Editing a nanobody against a TerB family protein

The surface this nanobody covers is mostly helical, with exposed isoleucine and methionine side chains among charged and polar neighbours. It belongs to a TerB family tellurite resistance protein from Phaeodactylibacter sp., and the sequence shown may be a single domain.

Target: MQHDWTYDEFSTFAMLYATSINTDVEPEDEELIRKRVDEATFRKMKEVFQNCSDIKCIDILRAYHDKYMADEPSRQRLLDDVRKLFEADEKYTNFERELVHMFKMVL

Starting nanobody: QVQLVESGGGLVQPGRSLRLSCAASGYDLSILLMAWYRQAPGKQRELVASINIGGRTEYADSVKGRFTISRDNGKNTVYLQMNSLKPEDTAVYYCNVPGLDYWGQGTQVTVSS

Numbering runs sequentially along each chain, with no antibody scheme. Every structure and outcome here is computed, and none has been confirmed by experiment. Each candidate applies edits to the nanobody and is compared with the reference, the best design so far. Target residues are marked as such, and all others are the nanobody's.

Are Ser50 to Val and Arg56 to Lys predicted to improve binding, or are they a liability?

Result: A large liability, with no reliable pose. In the reference, CDR2's Ser50 rests against target Ile55, while Arg56 forms a salt bridge with target Asp54 and a hydrogen bond to the backbone of target Ser20. Lysine keeps the charge but may not manage both links, though the branched valine could also be responsible.

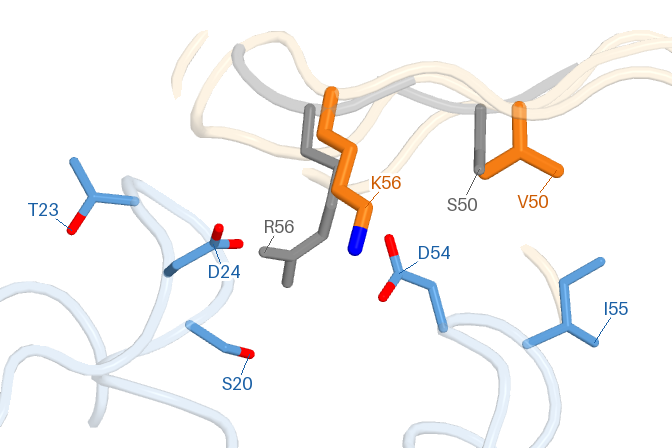
Arg56 to Lys and Ser50 to Val near target Ser20, Asp54 and Ile55, with old side chains gray, new ones orange and target residues blue. The close-ups each come from a single predicted structure, whose polar contacts are dashed; a bond that most other predictions lack is treated as absent in the text.

Would Ser50 to Tyr, Val97 to Leu and Pro98 to Trp leave predicted binding unaffected?

Result: No, it drops sharply, and the pose becomes uncertain. Ser50 and CDR3's Pro98 both lie against target Ile55, and Val97 meets target Met105. Three larger side chains may overcrowd these contacts.

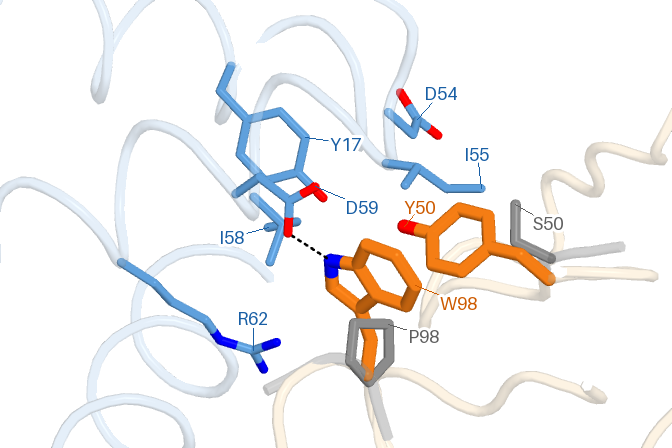
Pro98 to Trp and Ser50 to Tyr near target Asp54, Ile55 and Ile58.

Should a candidate with Glu58 to Ser, Pro98 to Trp and Gly99 to Leu be expected to bind worse than the reference?

Result: Yes, far worse, with no dependable pose. Glu58 hydrogen-bonds to the backbone of target Asp54, despite their like charges, and serine may be too short for that. Tryptophan and leucine also add bulk where Pro98 meets target Ile55 and Gly99 grazes target Arg62 and Met105.

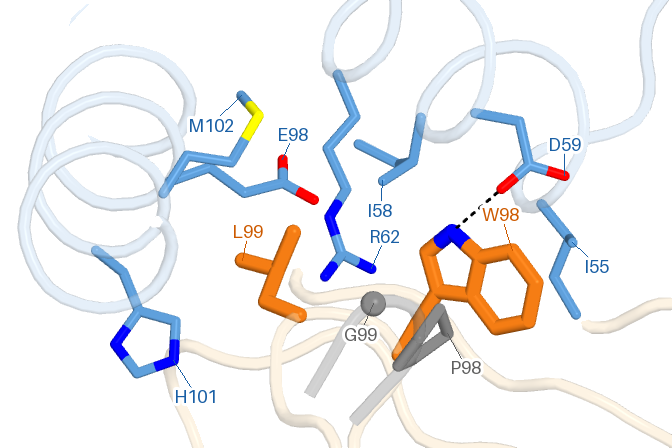
Pro98 to Trp and Gly99 to Leu near target Ile55, Ile58 and Arg62.

Is the predicted effect of Asp28 to Thr, Ser30 to Asn and Asn52 to Leu affinity-enhancing, affinity-reducing or neutral?

Result: Neutral, so the reference stays. Position 52 trades a hydrogen bond with target Asp54 for packing on that residue and target Ile21. In CDR1, Thr28 has no steady contact and Asn30 only brushes target Glu98. Leu32 gains target Ile21 and Met102, while Ile31 loses target His101. The gains and losses may cancel.

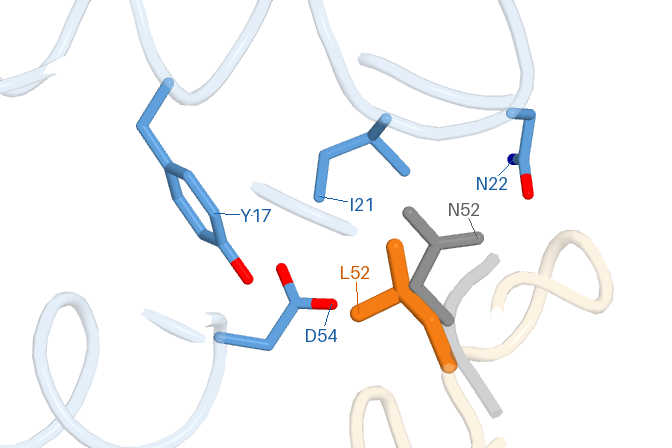
Asn52 to Leu near target Tyr17, Ile21 and Asp54.

Do Asn52 to Ile, Ile53 to His and Leu100 to Pro help modelled binding, or hurt it?

Result: They help, and all three enter the reference. Ile52 packs on target Ile21 and Asp54 in place of the old hydrogen bond. Position 53, which packed on target Ile21 and Glu98, now hydrogen-bonds to that glutamate, plausibly a better match for an acidic neighbour. Pro100 keeps the contact with target Met105, which Leu32 also reaches, while Ile31 loses target His101. No single edit can take the credit.

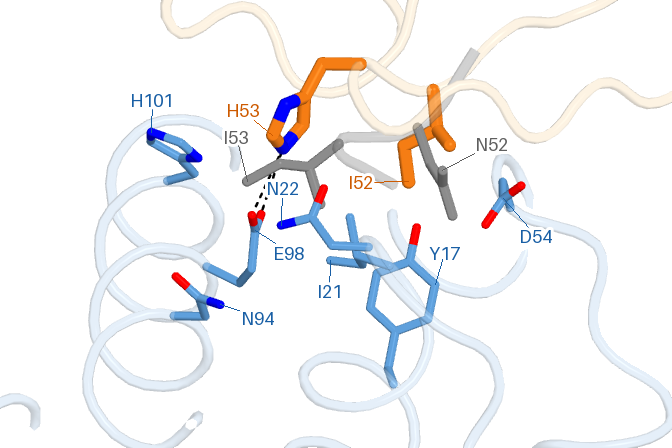
Ile53 to His and Asn52 to Ile near target Ile21, Asp54 and Glu98.

Is it true that Leu33 to Ile, Ala35 to Ser and Gly54 to Glu would make no difference to predicted binding?

Result: No, it falls steeply, and no convincing pose emerges. Leu33 packs on target Asp54 and Ile55, Ala35 skims target Ile55, and Gly54 skims target Ile21. Isoleucine's different branching may fit poorly, or the new glutamate may be repelled by target Glu98.

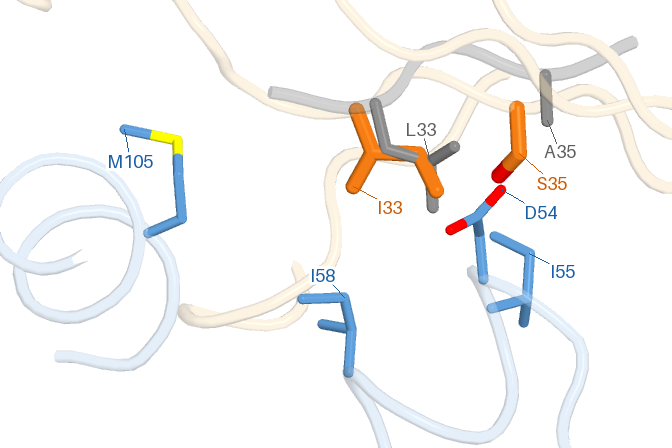
Leu33 to Ile and Ala35 to Ser near target Asp54, Ile55 and Ile58.

Would Leu32 to Tyr, Ile52 to Trp and Pro100 to Thr be expected to weaken binding?

Result: Yes, greatly, leaving the pose unresolved. Leu32 and Ile52 share target Ile21, and two aromatic rings may not fit there. Threonine also puts a polar group where Pro100 meets target Met105.

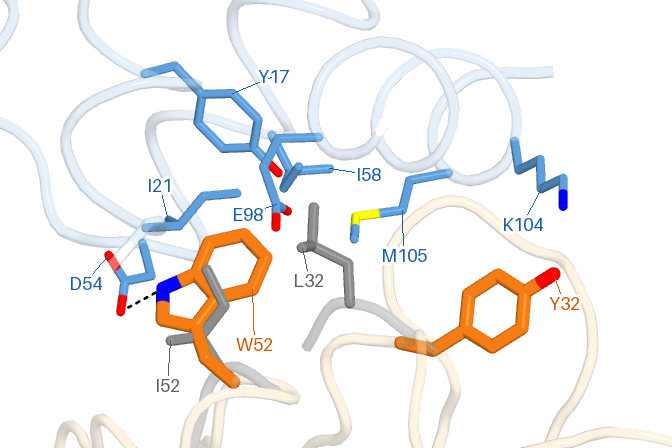
Ile52 to Trp and Leu32 to Tyr near target Tyr17, Ile21 and Met105.

How should Leu32 to Met with Pro100 to Ser be classed for predicted affinity: enhancing, reducing or neutral?

Result: Affinity-reducing. Met32 keeps target Met105 but loses target Ile21. Ser100 gives up proline's contact with target Met105 and merely grazes target Arg62. Thinner hydrophobic packing probably explains the decline.

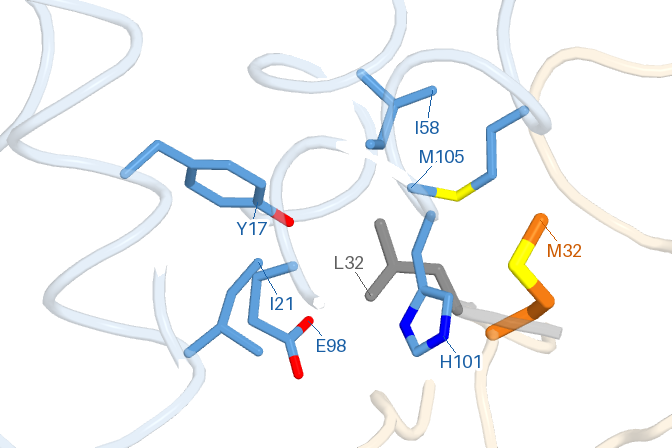
Leu32 to Met near target Ile21, His101 and Met105.

Are Tyr27 to Leu, Leu32 to Tyr and Leu33 to Lys a predicted gain for binding, or a liability?

Result: A serious liability, without a trustworthy pose. Tyr27 has no steady contact in this reference, so suspicion falls on the leucines. Tyrosine may crowd target Ile21 and Met105, and lysine, although it could pair with target Asp54, brings a charge against hydrophobic target Ile55.

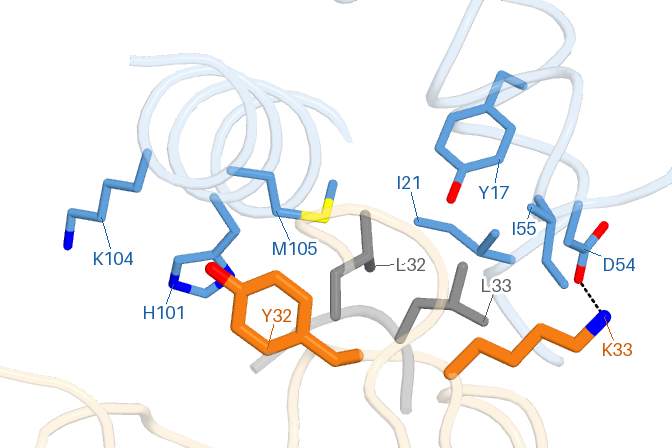
Leu32 to Tyr and Leu33 to Lys near target Ile21, Asp54, Ile55 and Met105.

Would modelled binding stay the same with Arg56 to Tyr and Pro100 to Gln?

Result: No, it drops a long way, and the pose is uncertain. Tyrosine cannot reproduce Arg56's salt bridge to target Asp54, and glutamine is a more polar partner for target Met105 than proline. Either could matter.

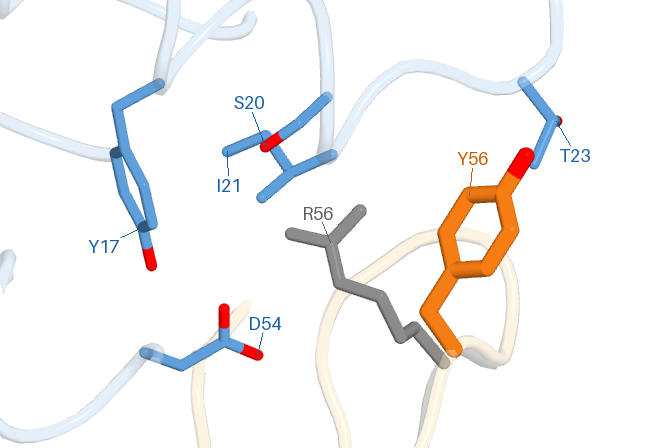
Arg56 to Tyr near target Ser20, Ile21 and Asp54.

Should Tyr27 to Trp, Asp28 to Ser and Gly54 to Arg give weaker predicted binding than the reference?

Result: No, stronger, and all three are carried forward. Where Gly54 only skimmed target Ile21, Arg54 forms a salt bridge with target Glu98, though it also approaches the positive target Arg97. Positions 27 and 28 have no steady contact before or after, but Leu29 now packs on target Lys104. The salt bridge is a plausible contributor, though it is not tested alone.

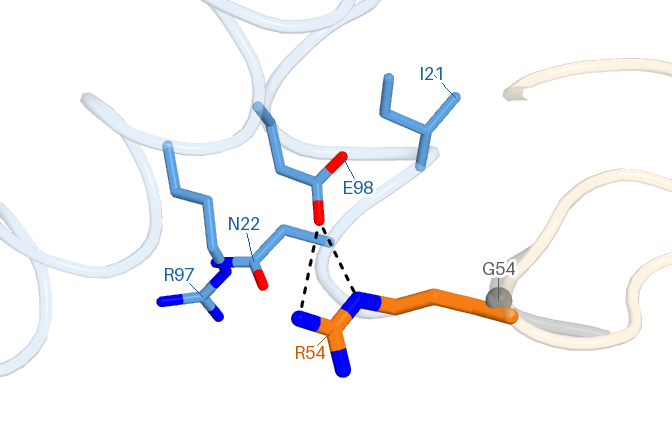
Gly54 to Arg near target Ile21, Arg97 and Glu98.

Do Leu29 to Gly and Ser30 to Asn come out as affinity-enhancing, affinity-reducing or neutral in the prediction?

Result: Strongly affinity-enhancing, and both join the reference. Leu29 packed on target His101 and Lys104, whereas Gly29 hardly reaches the lysine, and Asn30 adds only a light touch on target His101. These contacts do not explain the gain, but CDR1 may be settling differently. Ser28 gains a backbone hydrogen bond to target Lys104, Trp27 now packs on target Lys104 and Met105, and Leu32 meets target Tyr17, Ile21, His101, Met102 and Met105.

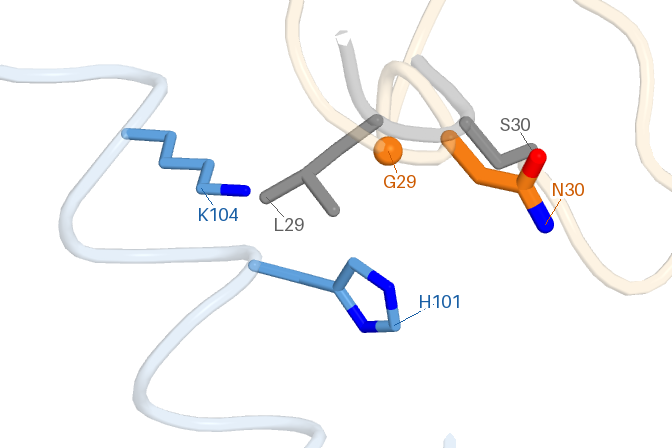
Leu29 to Gly and Ser30 to Asn near target His101 and Lys104.

Are Trp27 to Tyr, Leu32 to Pro and Arg54 to Ala expected to benefit binding, or cost it?

Result: They cost it heavily. Tyr27 only brushes target Lys104, and Pro32 retains just target Met105. In this reference Arg54 hydrogen-bonds to the backbone of target Ser20 and packs on target Ile21 and Thr23, while alanine scarcely reaches the isoleucine. Ser28 and His53 also lose their hydrogen bonds, suggesting that both loops loosen.

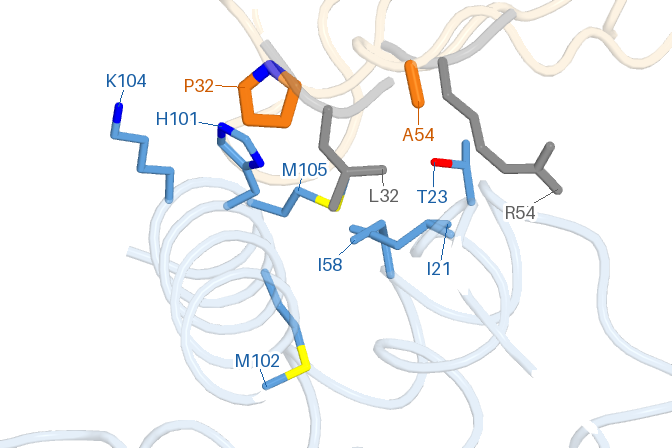
Leu32 to Pro and Arg54 to Ala near target Ile21, Thr23, His101 and Met105.

Is predicted binding indifferent to Arg54 to Asn and Pro100 to Leu?

Result: No, it falls markedly. Asn54 hydrogen-bonds to the backbone of target Ile21 but lacks arginine's wider contacts. Leu100 has no steady contact, although it packed on target Met105 in the starting design, so its fit seems to depend on its surroundings. Trp27 also loses its packing on target Lys104.

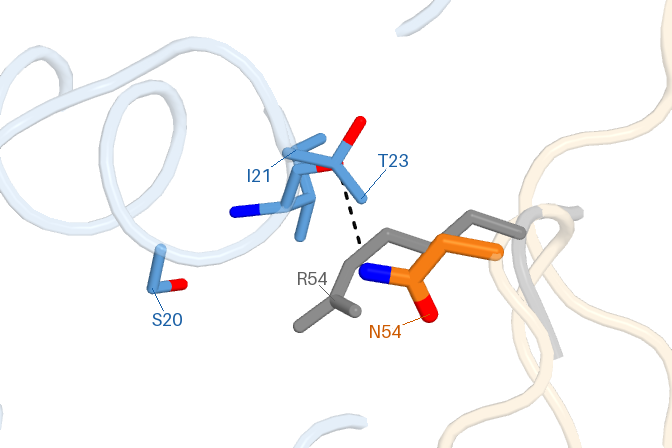
Arg54 to Asn near target Ser20, Ile21 and Thr23.

Is a candidate with Trp27 to Tyr and Ile52 to Leu predicted to bind less well than the reference?

Result: Yes, much less well. Tyr27 only grazes target Lys104 and Met105, and Leu52 keeps target Ile21 but loses target Asp54. Ser28's hydrogen bond disappears, as does packing by His53 on target His101 and Val97 on target Met105. Both returns to Tyr27 lose that hydrogen bond, hinting that the larger tryptophan helps position CDR1.

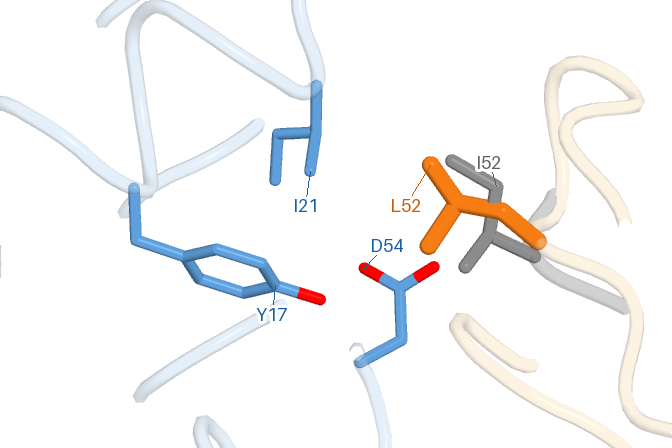
Ile52 to Leu near target Tyr17, Ile21 and Asp54.

Are Ser28 to Ala, Leu32 to Gly and Ile52 to Tyr predicted to be affinity-enhancing, affinity-reducing or neutral?

Result: Strongly affinity-reducing, with no reliable pose. Alanine could in principle keep Ser28's backbone bond to target Lys104. Likelier causes are the removal of Leu32's widely packed side chain and a bulky ring against target Ile21 and Asp54.

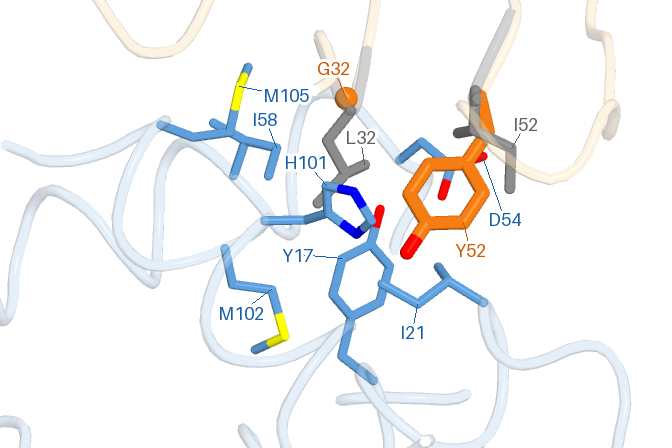
Leu32 to Gly and Ile52 to Tyr, laid onto the earlier design's pose, near target Ile21, Asp54 and Met105.

Do Trp27 to Gln, Leu32 to Ile and Ile52 to Tyr improve computed binding, or impair it?

Result: They impair it badly, and the pose is unresolved. Glutamine offers target Lys104 and Met105 less surface than tryptophan, and isoleucine reshapes the contact at 32. Tyr52 may again be too large, which leaves isoleucine's own effect unclear.

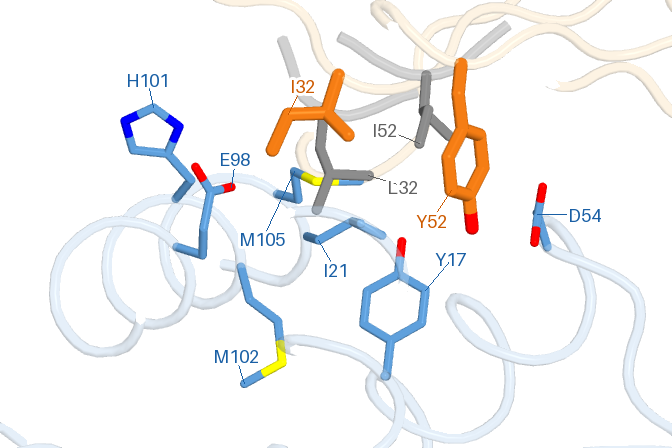
Leu32 to Ile and Ile52 to Tyr near target Tyr17, Ile21, Asp54 and Met105.

Would Ser50 to Tyr, Arg56 to Lys and Val97 to Gly leave predicted binding where it is?

Result: No, it drops sharply, with no dependable pose. Tyrosine adds bulk where Ser50 just reaches target Ile55, lysine may lose Arg56's hold on target Ser20 and Asp54, and glycine removes the side chain packed on target Met105.

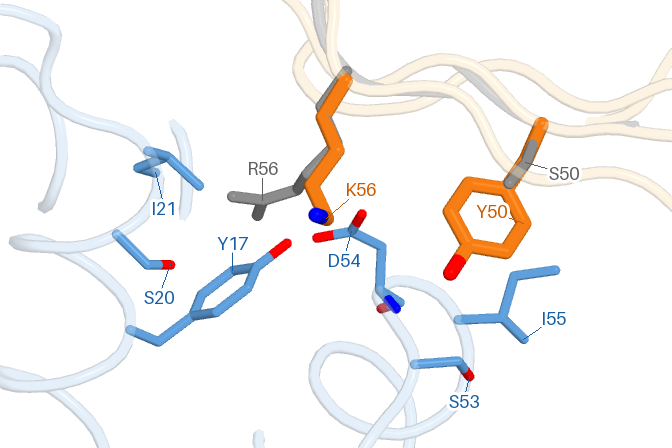
Arg56 to Lys and Ser50 to Tyr, laid onto the earlier design's pose, near target Ser20, Asp54 and Ile55.

The best design overall is the candidate that introduced Gly29 and Asn30, and it also carries Trp27, Ser28, Ile52, His53, Arg54 and Pro100. It is predicted to bind far better than the start, with a confidently modelled interface.

Final nanobody: QVQLVESGGGLVQPGRSLRLSCAASGWSGNILLMAWYRQAPGKQRELVASIIHRGRTEYADSVKGRFTISRDNGKNTVYLQMNSLKPEDTAVYYCNVPGPDYWGQGTQVTVSS

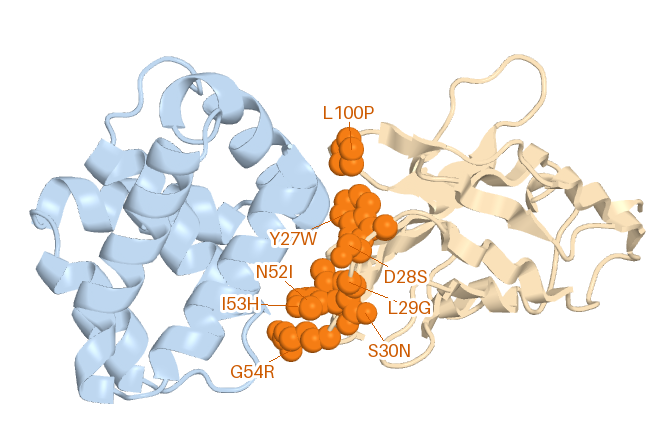
The whole final complex, with the target pale blue, the nanobody pale orange and side chains that differ from the start as orange spheres.

The predictions favor well-fitted hydrophobic side chains over target Ile21, Ile55 and Met105. Leu32 spans target Ile21 and Met105, helped by Ile52 at the former and by Trp27, Val97 and Pro100 at the latter. Leu33, framework Leu47 and Pro98 cover target Ile55. Around these, the predictions favor hydrogen-bond donors and positive charge: His53 for target Glu98, Arg56 for target Asp54, and both Arg54 and Arg56 for the backbone of target Ser20. Glycine at 29, paired with Asn30, appears to let CDR1 settle against target Lys104.

They disfavor candidates that replace Leu32 or Arg56, shrink Trp27 or Arg54, put aromatic rings at 50, 52 or 98, or bring polar side chains to 100. Because the edits always come in groups, these are patterns across candidates, and each position's own contribution remains an inference.